Student: The target is a DUF86 domain-containing protein from Thermogladius: MSSLSLEDMLTSLKKLVDDFEEIIDFAKGIRYASDRKLIKGFIQRLSNALDKTSWLLEEYGKATTGDPLMLKYIQTYHAYLTMVTIPYLKDLLYEALFELEKKGFREECDDLRVLRDRISLFLKASVEV

The starting design is a 65-residue minibinder: MKLKEKAEELKKLVSDEYSKILIEFLEQIAELFPDDPDKLKKRMEKAFKSSGRDDRLKILKEFFS

Predicted complex (target, then binder):
Amino acid sequence: MSSLSLEDMLTSLKKLVDDFEEIIDFAKGIRYASDRKLIKGFIQRLSNALDKTSWLLEEYGKATTGDPLMLKYIQTYHAYLTMVTIPYLKDLLYEALFELEKKGFREECDDLRVLRDRISLFLKASVEV
Amino acid sequence: MKLKEKAEELKKLVSDEYSKILIEFLEQIAELFPDDPDKLKKRMEKAFKSSGRDDRLKILKEFFS
Repeated sequence: MSSLSLEDMLTSLKKLVDDFEEIIDFAKGIRYASDRKLIKGFIQRLSNALDKTSWLLEEYGKATTGDPLMLKYIQTYHAYLTMVTIPYLKDLLYEALFELEKKGFREECDDLRVLRDRISLFLKASVEV
Repeated sequence: MKLKEKAEELKKLVSDEYSKILIEFLEQIAELFPDDPDKLKKRMEKAFKSSGRDDRLKILKEFFS
């Protein structure tokens, strides 16, 4: 289990922010879904992004010193993810769950609640300003 | 007004270190995503409301005023 270089860390954080933008766009529409395959696809994409987030947050905690400018960008992307992107997505999941439960997608909603709870744990563990 | 100038003005109006750090992050985040400041503001507002952070929300509204 080796530390990422600062350059690789920054690249990965940028990619993850982009991935979450796509997931947010997907999440805005998922409450209107009537196709189980669409909902399952969303669940898989969100699950994959949360796994990558978990890994990157662990690696972020190991980052200590290096180029100050690169550290600043890493810290800024990390703050954006933890203070803005992920809390916003959590709110979208609450809205989606409310609508999808009415449509009887029980298994899919159970899976989404597990992912929402993972998000809540990430946010609770985060050190924030 | 430029984001740096707004951030410096707002930092003079607050006395606590946490608010100053938040203002610096807001400037840095706005610099990363300059294309649609209204979208950024709305997303941050919802995130801070969802997190129950009225303290952050007050600063956010002033920063984008």

Where do they meet?

Tutor: Mainly where binder helices 2 and 3 lie across target helices. The target offers a largely nonpolar strip, including Tyr73, Thr76, Tyr77, Tyr80, Met83, Val84 and Tyr88, bordered by charged Glu21, Lys28, Lys72 and Asp91. Every structure and binding effect here is computed, not measured.

Student: What about Y18E/Q28N/F48W? On helix 2, Tyr18 touches target Val129, while Gln28 meets target Lys72 and hydrogen-bonds to Thr76. On helix 3, Phe48 rests on target Met83.

Tutor: This variant is superior by the score and becomes the current lead. Glu18 has no steady contact, Asn28 still touches both partners, and Trp48 hydrogen-bonds to the target's Met83 backbone and touches Val84. Binder Glu31 gains a salt bridge to target Lys72. Tryptophan's ring NH, which phenylalanine lacks, may help, though no replacement is tested alone.

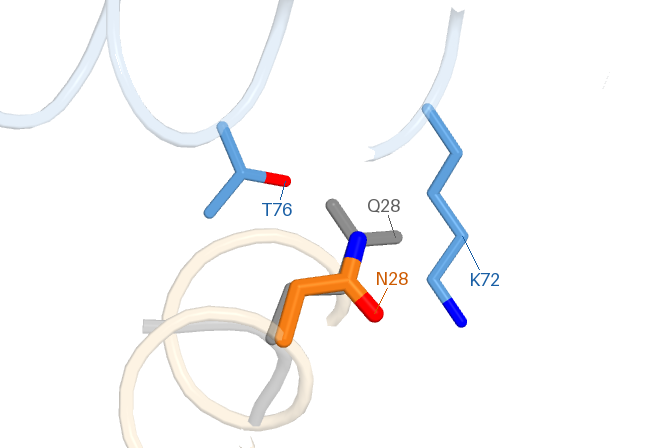
Q28N, old side chain gray and new orange, with target Lys72 and Thr76 in blue. The close-ups each come from a single predicted structure, whose polar contacts are dashed; only those that persist from model to model count as bonds in the text.

Student: And E31F/A47I/S50K? Glu31 holds that bridge. On helix 3, Ala47 touches target Val84, Pro87 and Tyr88, and Ser50 meets target Asp91.

Tutor: It is far inferior by the score. Phe31 trades the bridge for target Tyr73, Ile47 keeps its neighbours, and Lys50 only grazes the target. Binder Trp48 loses its hydrogen bond, perhaps displaced by the added bulk next door.

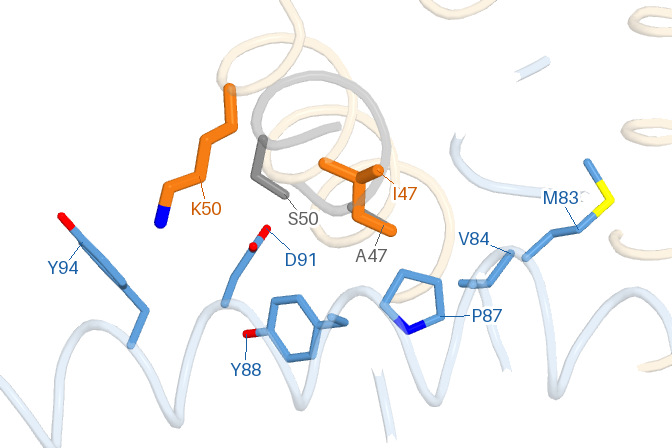
A47I/S50K with target Val84, Pro87, Tyr88 and Asp91.

Student: How does I29D/R43I/K46M fare? Ile29 touches target Thr76 and Tyr80. On helix 3, Arg43 bridges to target Glu21, and Lys46 to target Asp91 and Glu95.

Tutor: By the score it is far inferior, and no reliable pose emerges. Putting a charge against a nonpolar surface while removing salt bridges is a plausible cause.

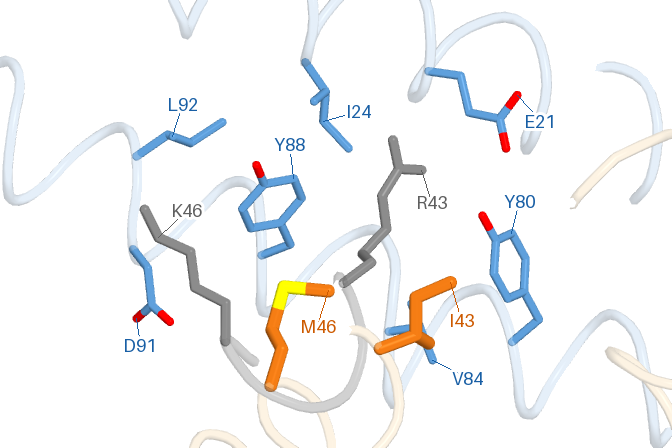
R43I/K46M with target Glu21, Tyr88 and Asp91.

Student: Consider L22M/F25L/R56I. Leu22 grazes target Met83, which Arg56 touches from helix 4. Phe25, on helix 2, covers target Thr76, Ala79, Tyr80 and Val84.

Tutor: The score rates it far inferior. Met22 reaches target Met83, but Leu25 keeps only target Ala79, and Ile56 has no lasting contact. Leucine probably cannot cover the ring's broad footprint.

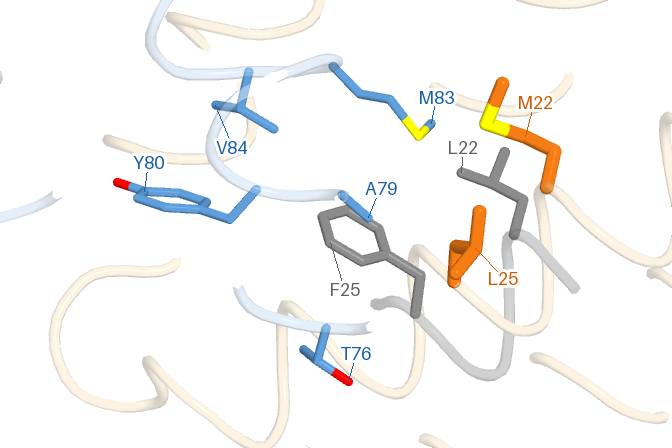
F25L/L22M with target Ala79, Tyr80 and Met83.

Student: What of F25G/I29Y/A47S? Phe25 and Ile29 share target Thr76 and Tyr80, and Ala47 sits against target Val84.

Tutor: Far inferior by the score. Tyr29 and Ser47 hydrogen-bond to the target backbone, but Gly25 hardly reaches the target, the pose shifts, and binder Glu31 loses its bridge. The new bonds apparently cannot offset those losses, and glycine may also loosen the helix.

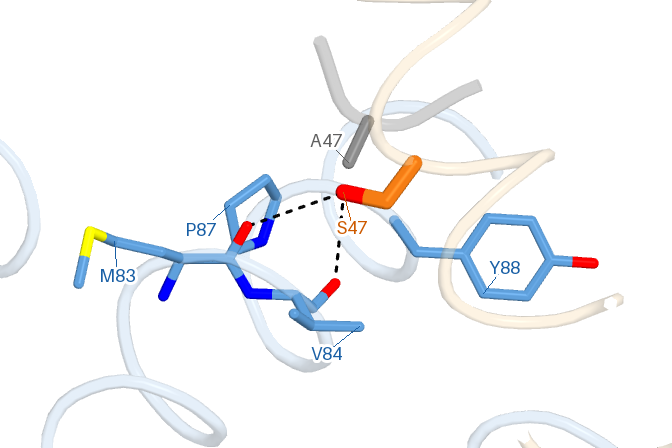
A47S with target Met83, Val84, Pro87 and Tyr88.

Student: F25M/K46R/A47L changes that ring, the lysine bridging to target Asp91 and Glu95, and the alanine against target Val84. What happens?

Tutor: The variant is far inferior by the score. Arg46 keeps both bridges, but Met25 touches just target Ala79 and Met83, and Leu47 just target Pro87. Binder Trp48 loses its hydrogen bond, again suggesting crowding at position 47.

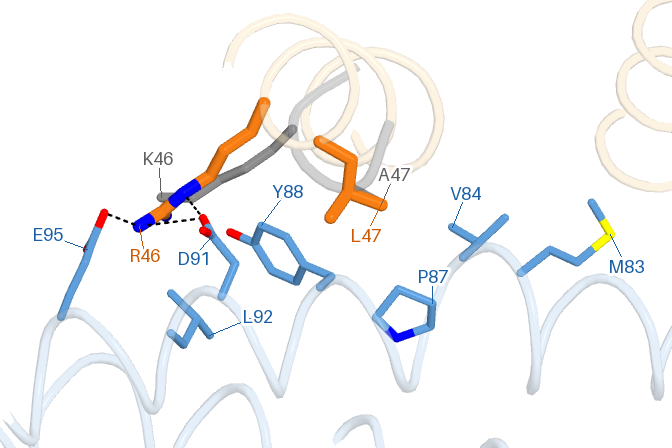
K46R/A47L with target Pro87, Tyr88, Asp91 and Glu95.

Student: And E27K/L40V/K46E? Glu27, on helix 2, has no steady contact. Leu40, on helix 3, touches target Tyr80, and Lys46 has those same bridges.

Tutor: By the score it is superior, so it becomes the current lead. Glu46 bridges to target Lys28, Val40 keeps target Tyr80, and binder Glu31 gains a hydrogen bond to target Tyr73, although Lys27 lies near the like-charged target Lys72. Target Lys28 is also close to binder Arg43, so an acid may ease their repulsion, but its share cannot be separated.

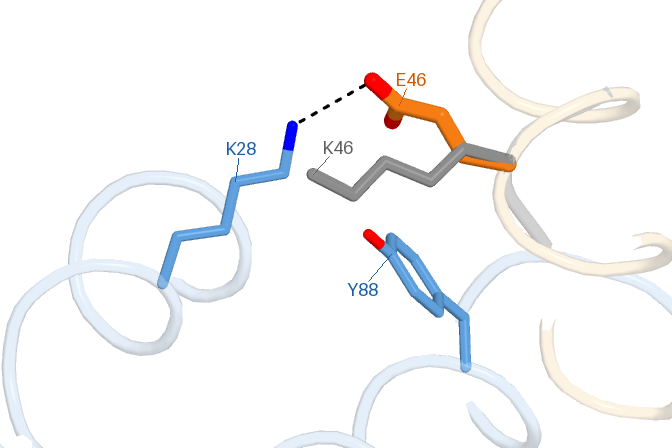
K46E with target Lys28 and Tyr88, the old binder overlaid on the new pose.

Student: What does L22V/F33L/V40A do? Leu22 grazes target Met83, loop residue Phe33 touches target Tyr77, and Val40 meets target Tyr80.

Tutor: It is inferior to the current lead by the score. All three smaller side chains only brush those partners, and binder Glu31 loses target Tyr73. Thinner packing is the likely cost.

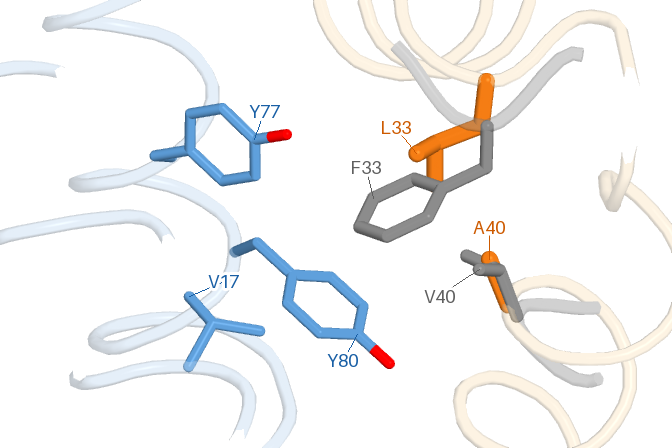
F33L/V40A with target Val17, Tyr77 and Tyr80.

Student: Take L32N/M44I/E46R. Leu32, on helix 2, nestles among target Tyr73, Thr76 and Tyr77. Met44 touches target Val84, and Glu46 pairs with target Lys28.

Tutor: That is far inferior by the score, with no dependable pose. Polar asparagine probably suits the aromatic patch poorly, and arginine would face a positive charge.

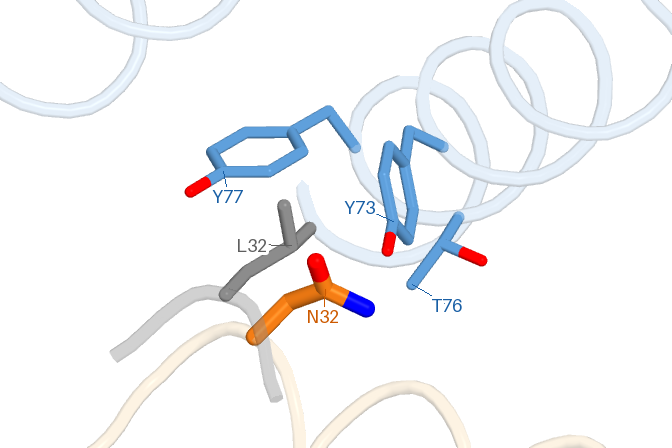
L32N with target Tyr73, Thr76 and Tyr77.

Student: What about L22K/F25L/E31R? Leu22 brushes target Met83, Phe25 covers target Thr76, Ala79 and Tyr80, and Glu31 engages target Lys72 and Tyr73.

Tutor: The score puts it as far inferior, and its placement is uncertain. Arg31 could turn attraction into repulsion, compounding the loss of the ring.

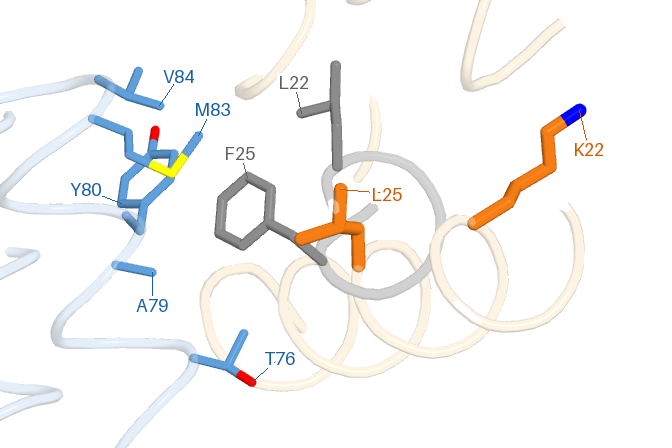
F25L/L22K overlaid on the lead's pose, with target Ala79, Tyr80 and Met83.

Student: And E46A/A47E/S51D, all on helix 3? Glu46 bridges to target Lys28, Ala47 touches target Val84 and Tyr88, and Ser51 skims target Asp91.

Tutor: It comes out far inferior by the score. Ala46 cannot bridge, and Asp51 makes no steady contact. Glu47 hydrogen-bonds to the target's Tyr88 backbone but lies near its Asp91, so negative charge seems to have moved somewhere less welcoming.

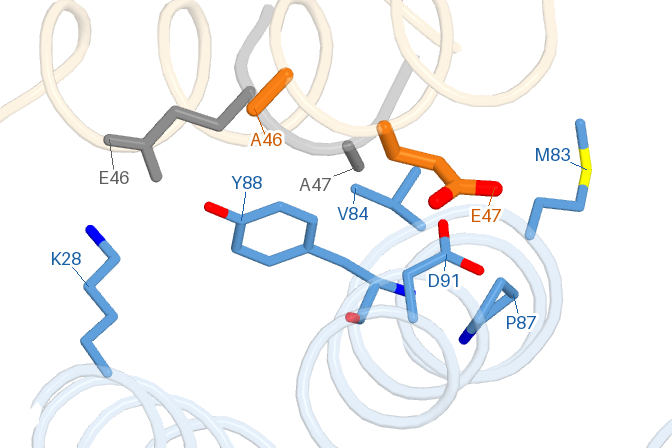
A47E/E46A with target Lys28, Tyr88 and Asp91.

Student: How about F33L/S50N/S51G? Phe33 touches target Tyr77. Ser50 touches target Tyr88 and hydrogen-bonds to Asp91, which binder Ser51 skims.

Tutor: By the score, far inferior. With no trustworthy pose, contacts cannot explain it, though asparagine may not reproduce serine's hydrogen bond and glycine tends to destabilize helices.

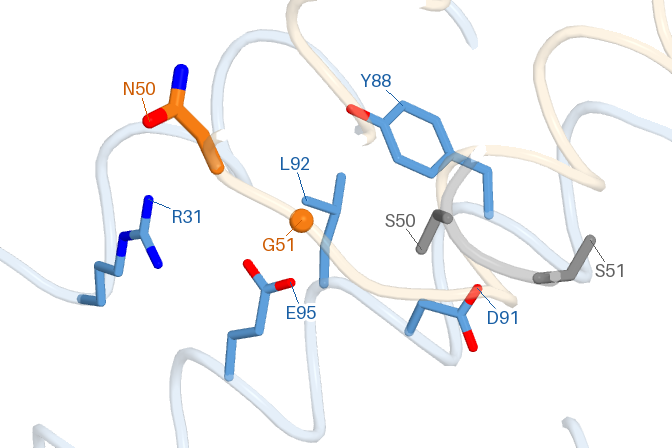
S50N/S51G overlaid on the lead's pose, with target Tyr88 and Asp91.

Student: E31R/F33L/E46D alters the glutamates paired with target Lys72 and Lys28, plus the ring on target Tyr77. What follows?

Tutor: A variant far inferior by the score, with no settled pose. Reversing one acid's charge and shortening the other could disrupt both bridges.

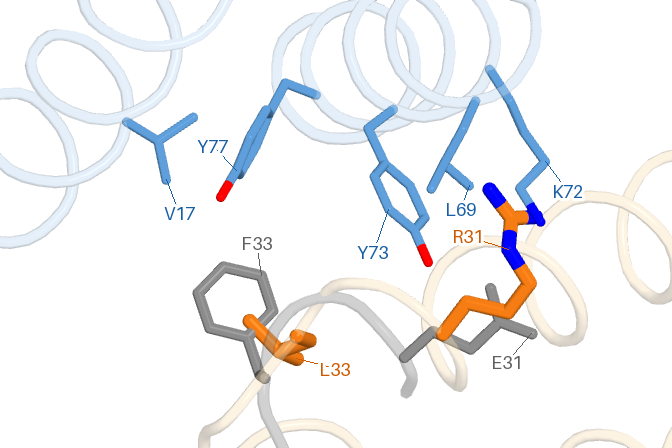
E31R/F33L overlaid on the lead's pose, with target Lys72, Tyr73 and Tyr77.

Student: What of N28E/L32F/R56I? Asn28 touches target Lys72 and Thr76, Leu32 lies against target Tyr73 and Tyr77, and Arg56 now just brushes target Met83.

Tutor: It is far inferior by the score and cannot be placed reliably. Phenylalanine may be too bulky for leucine's niche, but that is conjecture.

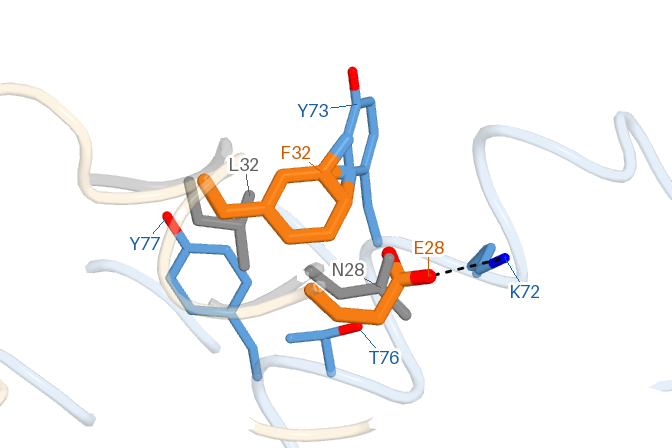
L32F/N28E with target Lys72, Tyr73, Thr76 and Tyr77.

Student: And I29N/L32W/E46N? Ile29 touches target Thr76 and Tyr80, Leu32 fills that niche, and Glu46 pairs with target Lys28.

Tutor: The score marks it far inferior, and the pose is unresolved. Polarity at 29, bulk at 32 and the missing charge at 46 could each contribute.

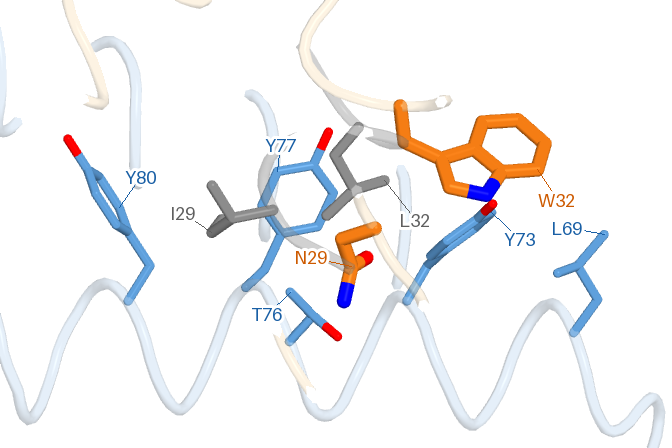
L32W/I29N overlaid on the lead's pose, with target Tyr73, Thr76, Tyr77 and Tyr80.

Student: Consider L22W/F25L/A47V. Leu22 grazes target Met83, Phe25 spans target Thr76, Ala79 and Tyr80, and Ala47 meets target Val84 and Tyr88.

Tutor: This is far inferior by the score. Trp22 and Leu25 both reach target Met83, but Leu25 gives up target Thr76 and Tyr80, and Val47 trades target Val84 for Pro87. The added packing seems a poor substitute for what is lost.

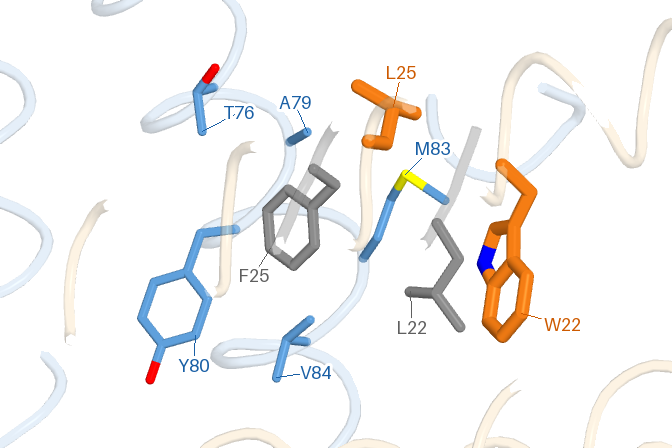
F25L/L22W with target Thr76, Ala79, Tyr80 and Met83.

Student: How does N28V/L32F/E46D fare? Asn28 meets target Lys72 and Thr76, Leu32 meets target Tyr73, Thr76 and Tyr77, and Glu46 bridges to target Lys28.

Tutor: Far inferior, by the score. Val28 keeps its partners, but Phe32 leaves target Thr76 and Tyr77 for Leu69, keeping Tyr73. Asp46 forms no bridge, and binder Glu31 loses its own. The ring probably fits poorly, and aspartate may be too short.

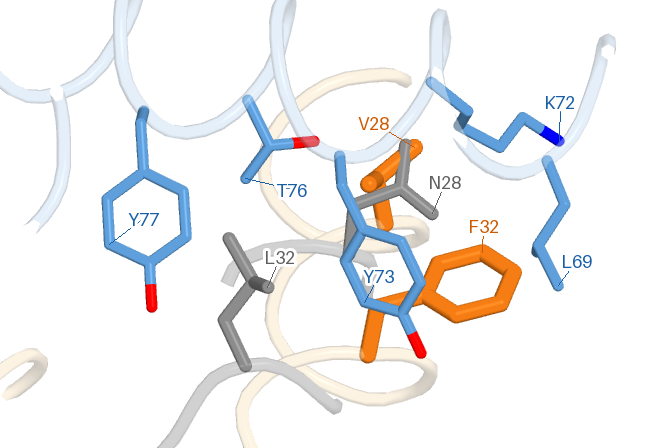
L32F/N28V with target Leu69, Lys72, Tyr73 and Thr76.

Student: What about K27Q/L32M/R56G? Lys27 is near target Lys72, Leu32 occupies its niche, and Arg56 skims target Met83.

Tutor: By the score it is far inferior. Gln27 and Gly56 lack steady contacts, Met32 keeps leucine's partners, and binder Glu31 loses target Tyr73. These modest changes do not explain so large a drop.

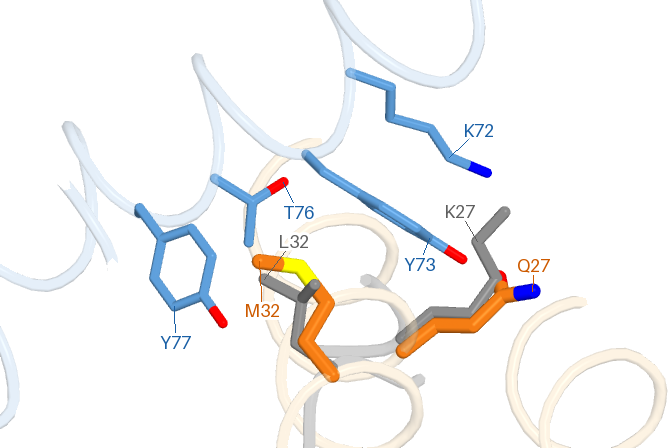
L32M/K27Q with target Lys72, Tyr73, Thr76 and Tyr77.

Student: And L32A/K39E/E46R? Leu32 lies against the target's tyrosines, Lys39 on helix 3 grazes target Glu21, and Glu46 pairs with target Lys28.

Tutor: It is far inferior by the score, with no credible pose. Alanine would probably leave a gap, and both charge reversals could bring like charges together.

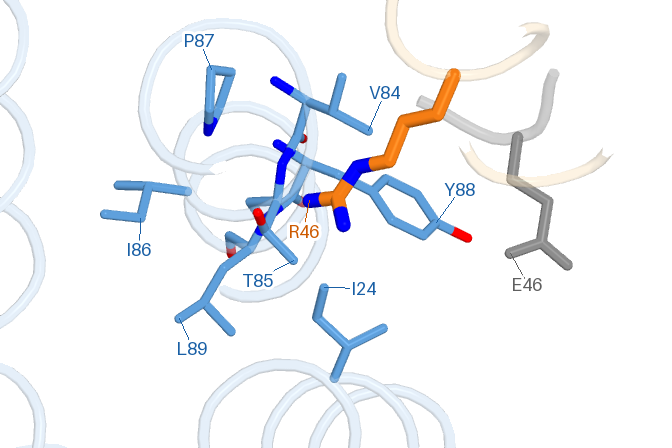
E46R overlaid on the lead's pose, with target Ile24, Val84 and Tyr88.

Student: Which design is best overall?

Tutor: The current lead, carrying Y18E/Q28N/F48W and E27K/L40V/K46E. It is far superior to the start by the score, with a confidently predicted interface: MKLKEKAEELKKLVSDEESKILIEFLKNIAELFPDDPDKVKKRMEEAWKSSGRDDRLKILKEFFS

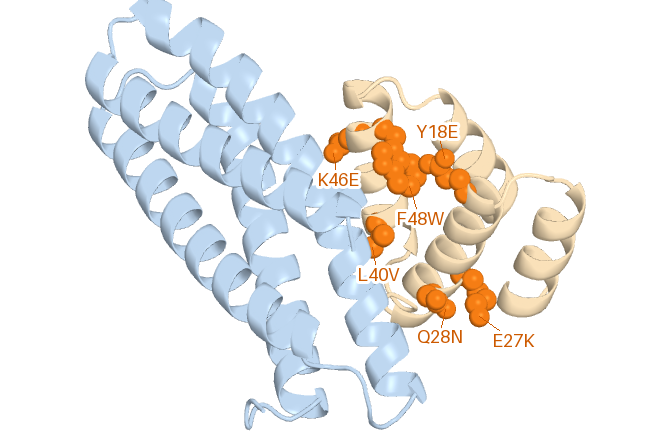
The final complex, target pale blue and binder pale orange, with side chains that differ from the start as orange spheres.

Student: So what does this target want from a binder?

Tutor: The replacements come in groups, so each position's preference is an inference. On helix 2, the predictions favor closely fitted nonpolar side chains: Phe25 and Ile29 over target Thr76 and Tyr80, and Leu32 against target Tyr73 and Tyr77, with loop residue Phe33 alongside. On helix 3, they favor Val40 on target Tyr80, Met44 and a small Ala47 on target Val84, and Trp48 donating a hydrogen bond to the target's Met83 backbone.

Around that core, they favor matched polar partners: binder Glu31 with target Lys72 and Tyr73, binder Arg43 with target Glu21 and Asp25, binder Glu46 with target Lys28, and binder Ser50 with target Asp91.

In the binder, the predictions argue against losing the rings at 25 and 33, putting polar residues at 29, exchanging Leu32 for anything tried, enlarging Ala47, or reversing or shortening the lead's bridging glutamates.